# Fitting a nanobody to the loops of a bacterial sulfotransferase

How does a binder hold a surface made largely of loops, where exposed backbone and nonpolar side chains lie among charges? Backbone groups that give up water need new hydrogen-bond partners, and the side chains around them need a matching shape. This is the problem posed by our target, a sulfotransferase family protein from Pseudoalteromonas.

The target sequence is: MTKHKFLVTGLPRTGTTSLCIAALGAGYKTAHTAYTRQALDCAEFIADTPVFADYEKLYALYPEVKIVHLTRDFEQWLPSIKRLMTAMKENLLSQKGGFNDTIKRCYLETFPDFDKHFEDDGYWRDCYCKHHDRVLSFAKMNHIPIIMVNLTATDAEQTLAEFIGVTQEKVTIPHVNIGGKVTAWKWFSHPNKVESTRNGKADKDTALFSMQVRSST

We start from this nanobody: EVQLVESGGGLVQPGGSLRLSCAASGFTVYTAIVAWFRQAPGKEREGVSGIVPKARLTYYADSVKGRFTISSDNAKNTVYLQMNSLRPEDTAVYYCARRKPKSLSLEDLGEVEYWGKGTLVTVSS

This is the structural model for those sequences.
């Protein structure tokens, strides 16, 4: 029985790694990115890719999910997302980039034409607000339990603990993005960490997400 | 007084193995964040690996992941770094460090509260 399944929404750079580490410490099987059905089925917390683009499709697969929606002050988020997208640009836009089709789709749907609009702060604000508003509207329309968490808030640990149904001492949200430097999820090991793919490139079938993408055009 | 005493350094051939120990006193390793850093001659000190024993969490720099394993023995209040498949570029002084609470980064040296004195590891033919 999978009675505990949480989708961690919010755009990249809103603290998904810190939240996932907190979920690991609280005893949950946790995936930060998930590219296989096995990873989606196994994880109790799922964050980042594909969640920020596909949370509606994931709800259809797992109708008992709850949503933890991450927020971040736009002025802090903007330079961070721009650094990320700069680093990912070649892999996202090149035909032979190292990214799989799912990550390319999720980012390009969320940040359409980001290269053309890179220096337009209004563009980035629109992307941020569109995602935020759509998640909240989707949860409201479907009566999905949801909280908003800003990880810099003094009550973030208490808010998360109450929502997931554990005592506050089981939730510790670490600082992994100190001084603007980011510690990658791939660096962390935990018995409950769910890997994004079971066999790396052998998990080539992403039809789950590809079928849903065709239906949305 | 908080102290971190490293041991286990030495000379080893490429492909060899070495195990570093960090004996801690003045605090409990189980509830702390303990990390290994290293500094090669002429280079800046860099993070290698960290552990949060209470959270069952370990983490590694890309350059050592798969080759190095951090662990702790809470009864001995000691942290270990098992180093396998050693390469000449692993030659450095290795430092045990206690980080500020909740600070997991391997890259921000300003978040280190206490440093050990270091132990030299030389990987050479």
């Amino acid at each position: 029985m999978t009675k505990h399944k949480f989708l961690v929404t919010g755009l990249p750079r809103t603290g998904t790694t810190s939240l996932c580490i907190a979920a690991l410490g609280a005893g949950y099987k946790t995936a930060h990115t998930a590219y296989t059905r096995q990873a989606l089925d196994c994880a109790e917390f799922i964050a980042d890719t594909p969640v920020f683009a596909d949370y509606e499709k994931l709800y259809a697969l797992y109708p008992e999910v709850k949503i933890v929606h991450l927020t971040r002050d736009f002025e802090q988020w903007l330079p961070s997302i721009k650094r990320l997208m700069t680093a990912m640009k070649e892999n996202l836009l090149s035909q032979k980039g190292g990214f799989n089709d799912t990550i390319k789709r999720c980012y390009l749907e969320t940040f359409p034409d980001f290269d053309k609009h890179f220096e337009d702060d209004g563009y980035w604000r629109d992307c941020y607000c569109k995602h935020h508003d759509r998640v909240l509207s989707f949860a409201k329309m479907n009566h999905i339990p949801i909280i908003m968490v800003n990880l810099t808030a003094t009550d973030a640990e208490q808010t998360l603990a109450e929502f997931i149904g554990v005592t506050q001492e089981k939730v510790t949200i670490p600082h992994v993005n100190i001084g603007g430097k980011v510690t990658a999820w791939k660096w962390f090991s935990h018995p409950n960490k769910v890997e994004s793919t079971r066999n790396g490139k052998a998990d080539k079938d992403t039809a789950l997400f590809s079928m849903q993408v065709r239906s949305s055009t | 007084e908080v102290q971190l005493v490293e041991s286990g350094g030495g000379l080893v051939q490429p492909g060899g193995s070495l195990r570093l120990s960090c004996a801690a006193s003045g605090f409990t390793v189980y509830t702390a964040i303990v990390a290994w850093f290293r500094q090669a001659p002429g280079k800046e000190r860099e993070g290698v690996s960290g552990i949060v024993p209470k959270a069952r969490l370990t983490y590694y720099a890309d350059s050592v992941k798969g080759r190095f394993t951090i662990s702790s023995d809470n009864a001995k209040n000691t942290v270990y770094l098992q180093m396998n498949s050693l390469r000449p570029e692993d030659t450095a002084v290795y430092y045990c460090a206690r980080r500020k609470p909740k600070s997991l980064s391997l890259e921000d040296l300003g978040e280190v509260e206490y440093w050990g004195k270091g132990t030299l590891v030389t990987v050479s033919s």

Residues are numbered sequentially along each chain, without an antibody numbering scheme. Every structure and effect here comes from computer prediction of the interface, and none is measured.

In the starting model, the binder's CDR2 and adjoining framework run along target residues K186 to P191. Binder T58 and Y60 pair backbone to backbone with target S189 and W187, and binder D62 forms a salt bridge with target K186. In CDR3, K102 and L104 pair with the backbone of target H175, and K102 also forms a salt bridge with target E157. Each variant is made from, and compared with, the best design so far, which we call the working design.

## 1. L57→W + L104→M

L57→W in CDR2 and L104→M in CDR3 are together predicted to weaken binding greatly. Binder L57 lies against target F188 and H190, while binder L104 meets target I21, P174 and F188. The variant cannot be placed reliably on the target, so its contacts are unknown. The bulky indole may crowd the site, or flexible methionine may fit less well. Both leucines stay.

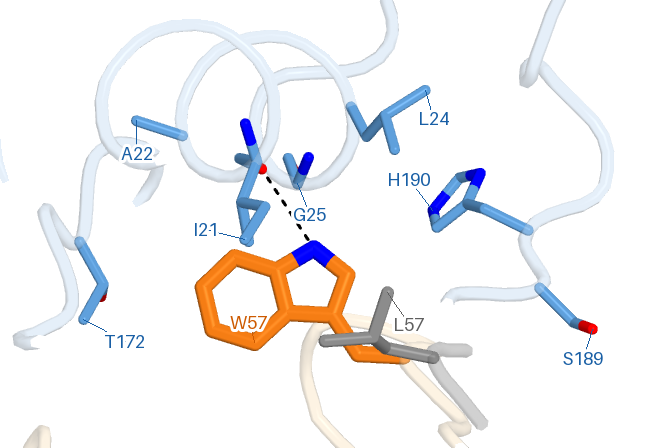
L57→W is shown near target I21, L24, G25 and H190, with the old side chain gray, the new one orange and target residues blue. These views use one predicted model apiece and draw its polar contacts as dashes; the text follows the consensus of the predictions, so the two can differ.

## 2. L57→F + S105→K

With L57→F in CDR2 and S105→K in CDR3, predicted affinity is much lower. Binder S105 only grazes target H175, whereas binder L57 is well packed, and again no trustworthy arrangement emerges. An aromatic ring may be the wrong shape for position 57, although the added charge could also contribute. Neither substitution is kept.

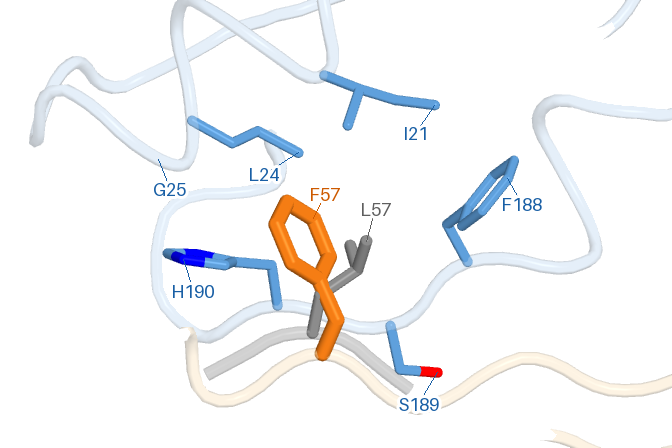
L57→F is shown with target I21, L24, G25, F188, S189 and H190.

## 3. S103→Q

S103→Q in CDR3 leaves predicted binding about the same. Serine makes only slight contact with target H175, while the longer glutamine lies against it and forms a hydrogen bond. Such a bond may merely repay the cost of shedding water and restraining a flexible side chain. The working design keeps serine.

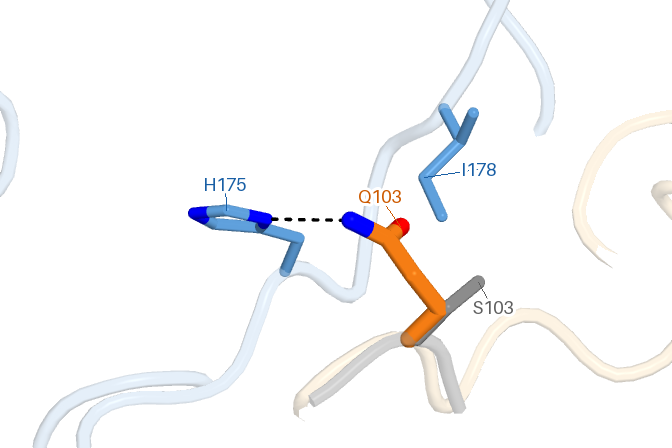
S103→Q appears beside target H175 and I178.

## 4. A55→I

A55→I in CDR2 is predicted to strengthen binding. The backbone hydrogen bond to target H190 persists, and isoleucine now reaches target G25. Glycine has no side chain, so it leaves a patch of helix open that a branched hydrocarbon can cover. That extra packing probably explains the gain, and I55 enters the working design.

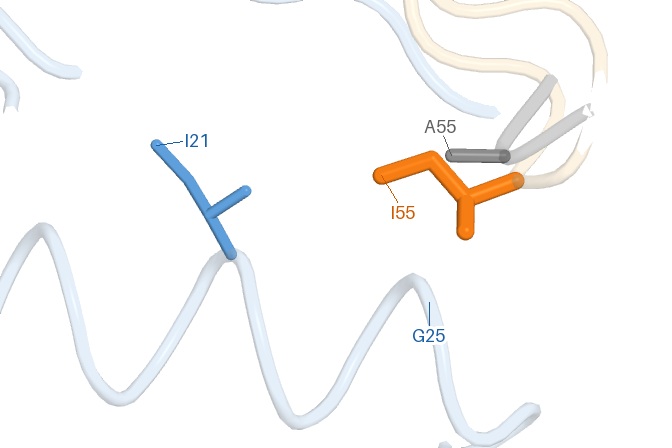
A55→I appears with target I21 and G25.

## 5. V34→I + G110→D

Combining V34→I in CDR1 with G110→D in CDR3 makes little difference to predicted affinity. Neither position holds a consistent contact with the target before or after, which plausibly explains why added bulk and charge pass unnoticed. The working design is unchanged.

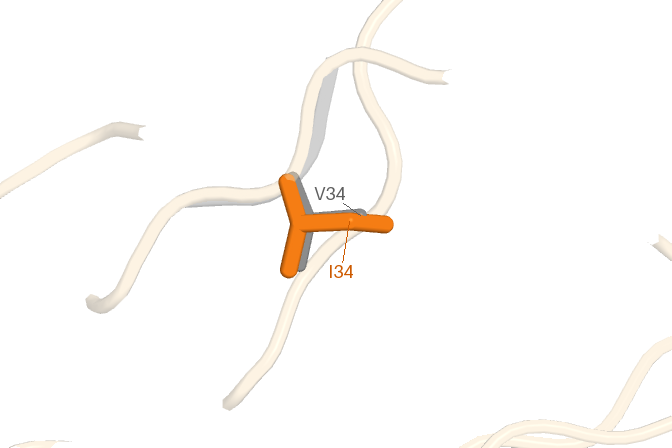
V34→I is shown with no target residue close enough to draw.

## 6. I55→G + S103→A

I55→G in CDR2 plus S103→A in CDR3 is predicted to diminish binding. Alanine still brushes target H175, but glycine loses both the packing against target G25 and the hydrogen bond to target H190.

The neighbours shift too. Binder R56 moves from target P191 to K170, and binder L57 gains contact with target L24 and G25. Binder T58 and D62 lose their hydrogen bonds to target S189 and W187, respectively. Glycine's flexibility may let CDR2 slip, though we cannot separate the two substitutions. Both are dropped.

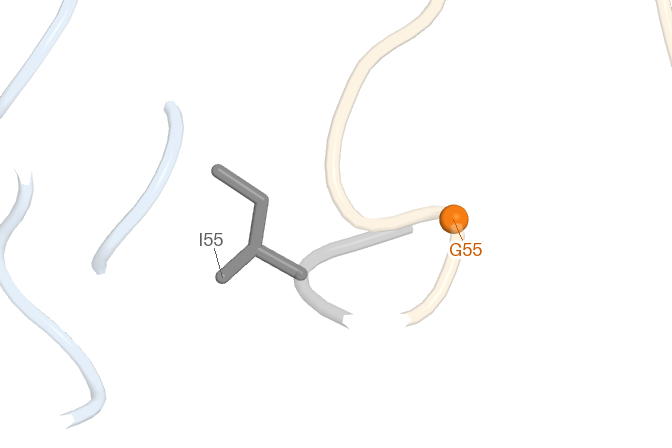
I55→G is shown with the old binder laid onto the new pose and no target residue near enough to draw.

## 7. I55→H + L104→N

For I55→H in CDR2 with L104→N in CDR3, predicted affinity is far lower. In the working design, I55 covers target G25, and L104 sits among target I21, P174, V176 and F188. The variant yields no dependable model of the complex. Polar groups on these largely nonpolar surfaces would probably lose water without finding good partners, and either substitution could be responsible. We retain I55 and L104.

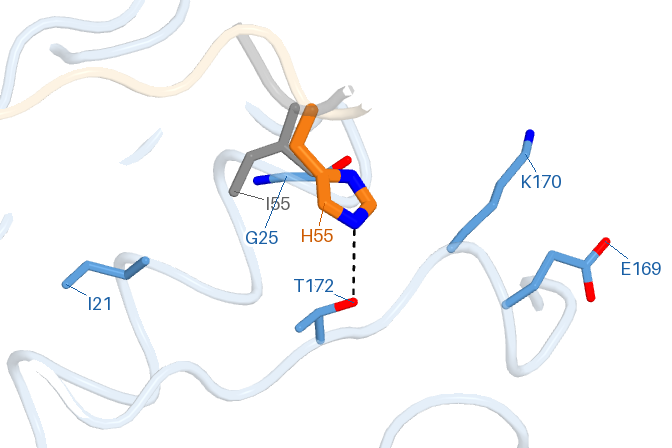
I55→H is drawn with target I21, G25, E169, K170 and T172.

## 8. Y59→R + E107→A

Y59→R in CDR2 and E107→A in CDR3 are jointly predicted to weaken binding. Arginine lies against target W187 and F188, just as tyrosine does. At binder position 107, a faint contact with target K181 remains and one with W187 disappears. These small differences do not settle the cause. A charge beside the aromatic rings may be costly, as may removing an acid near a lysine. Neither change carries forward.

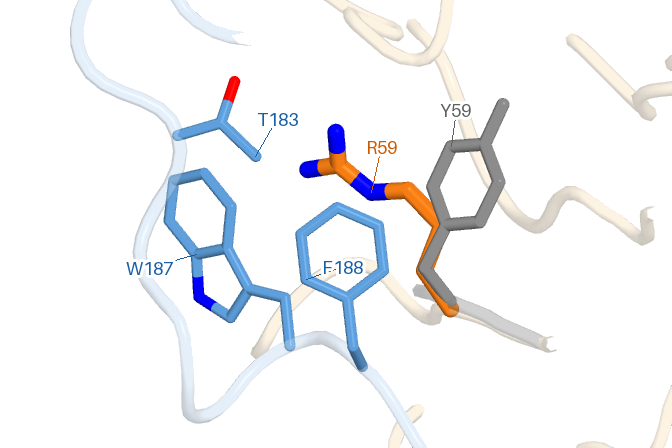
Y59→R is shown beside target T183, W187 and F188.

## 9. Y59→H + S103→T

With Y59→H in CDR2 and S103→T in CDR3, predicted affinity is lower. Histidine keeps the contacts with target W187 and F188, and threonine settles against target I178, so the contacts offer no clear explanation. Perhaps the smaller, more polar imidazole covers the aromatic pair less effectively. The working design stays as it is.

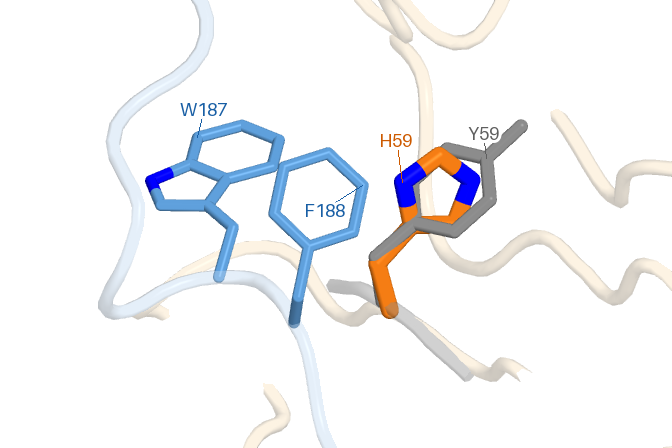
Y59→H is shown beside target W187 and F188.

## 10. L104→V + D108→A

L104→V and D108→A, both in CDR3, are predicted to boost binding. Valine gives up contact with target I21 and V176 but keeps P174, F188 and the backbone pairing with H175. Alanine rests against target I178, which aspartate only skims.

A β-branched residue such as valine favors an extended backbone and may support that pairing. Removing a carboxylate may also ease the approach to a nonpolar side chain. Either could account for the gain, and both join the working design.

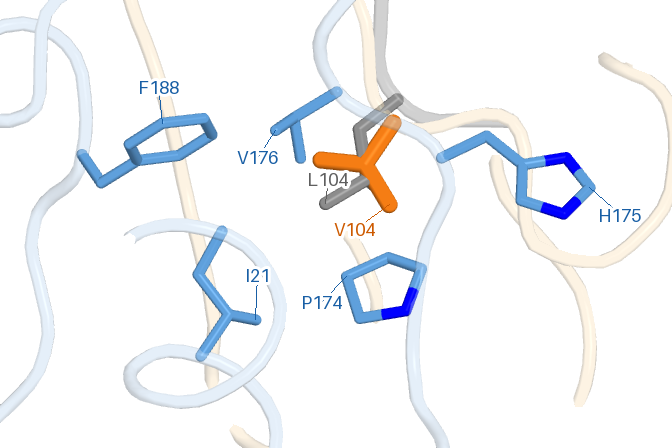
L104→V appears among target I21, P174, H175, V176 and F188.

## 11. L57→K

L57→K in CDR2 is predicted to weaken binding sharply. Leucine nestles among target I21, F188 and H190, and with lysine the binder has no reliable placement. Burying a charge there is the likely penalty. Because this substitution comes alone, it shows directly that the prediction is sensitive to position 57. Together with the aromatic variants, it suggests that both shape and nonpolar character matter. Leucine stays.

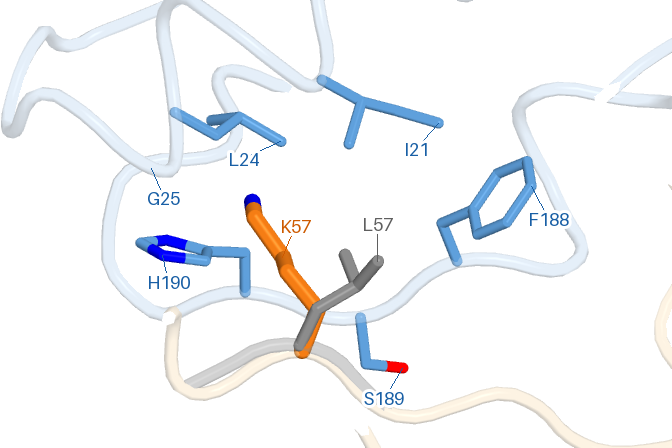
L57→K is laid onto the earlier design's pose, near target I21, L24, G25, F188 and H190.

## 12. Y59→I + S105→G

For Y59→I in CDR2 plus S105→G in CDR3, predicted affinity is higher. In the current working design, tyrosine packs only against target F188, whereas isoleucine meets both W187 and F188. Binder A61 also gains contact with target W187. Binder position 105 trades a glancing contact with target I178 for one with T183, and binder A108 leaves I178.

A compact hydrocarbon may seat more closely against the aromatic pair, or glycine may let CDR3 relax. We cannot divide the credit, and both substitutions carry forward.

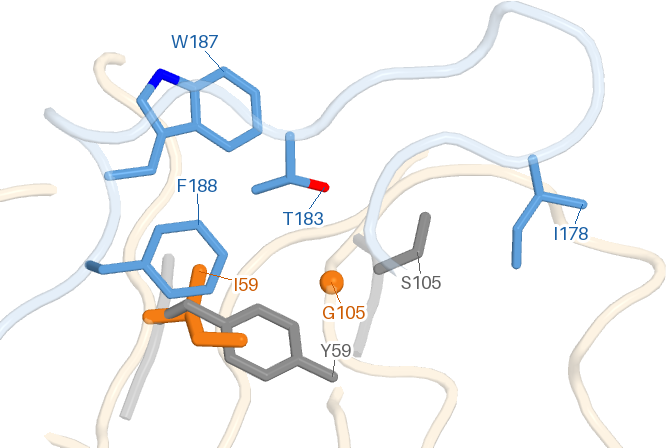
Y59→I + S105→G is drawn with target I178, T183, W187 and F188.

## 13. K54→Y + I55→R

K54→Y and I55→R, neighbours in CDR2, are predicted to diminish binding severely. Binder K54 has only marginal contact with target E169, while binder I55 covers target G25. The variant's position is too uncertain for us to read new contacts. A long, charged arginine probably suits that patch poorly, though tyrosine may share the blame. Neither is retained.

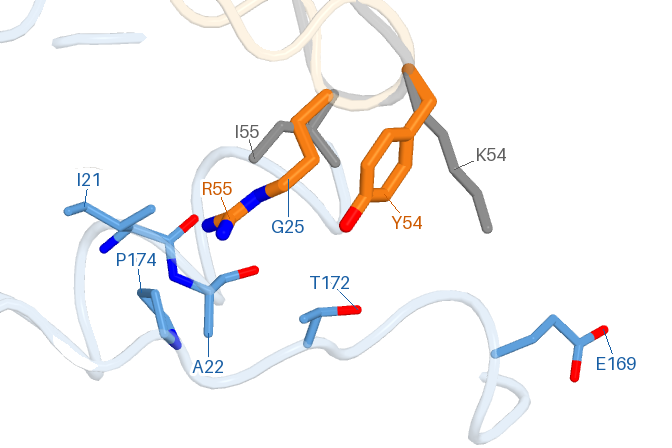
K54→Y + I55→R is laid onto the earlier design's pose, near target I21, G25, E169, T172 and P174.

## 14. E107→Y

E107→Y in CDR3 leaves predicted affinity essentially unchanged. Glutamate lies against target K181, and tyrosine extends that contact to V182, T183 and W187. Binder A108 also regains target I178. The broader packing may be offset by losing a negative charge near the target's lysine. The working design keeps glutamate.

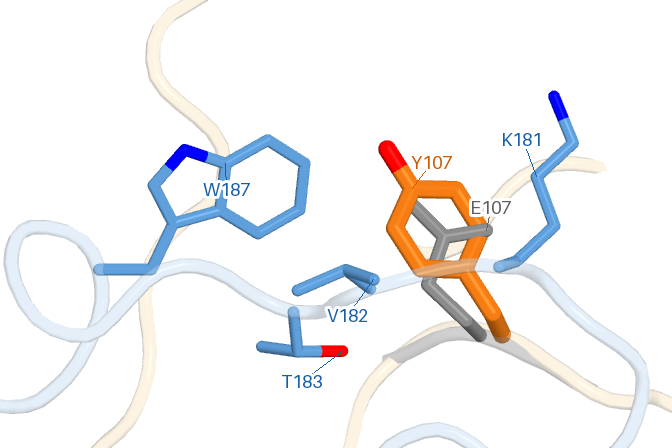
E107→Y appears with target K181, V182, T183 and W187.

## What this target wants from a binder

The best design overall carries A55→I + Y59→I + L104→V + S105→G + D108→A, and its predicted affinity is far higher than that of the starting nanobody.

Its sequence is: EVQLVESGGGLVQPGGSLRLSCAASGFTVYTAIVAWFRQAPGKEREGVSGIVPKIRLTIYADSVKGRFTISSDNAKNTVYLQMNSLRPEDTAVYYCARRKPKSVGLEALGEVEYWGKGTLVTVSS

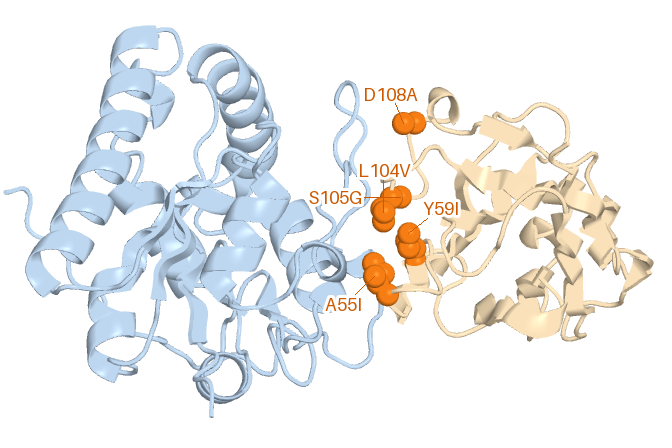
The whole final complex shows the target in pale blue, the binder in pale orange and the side chains that differ from the start as orange spheres.

This confidently modelled interface rests on backbone pairing: binder T58 and Y60 with target S189 and W187, and binder K102 and V104 with target H175. Salt bridges join binder D62 to target K186 and binder K102 to target E157. Binder L106 adds a backbone hydrogen bond to target T183 and packing against W187. Of these binder positions only 104 is varied, so the case for the others rests on the structure alone.

Around that backbone, the predictions favor branched, nonpolar side chains. The clearest evidence supports isoleucine at binder position 55, over target G25, and leucine at 57, against target F188. They also favor isoleucine at 59, beside target W187 and F188, and valine at 104, beside target P174 and F188, although these arrive together with binder G105 and A108, respectively.

The predictions argue against lysine at binder position 57. With less certainty, because the substitutions come in pairs, they disfavor aromatic rings at 57, glycine at 55, methionine at 104, and strongly polar or charged side chains at 55, 59 and 104. Extra contacts from binder positions 103 and 107 bring no clear predicted benefit. What the predictions favor is an intact backbone pairing with modestly sized hydrocarbon side chains fitted closely around it.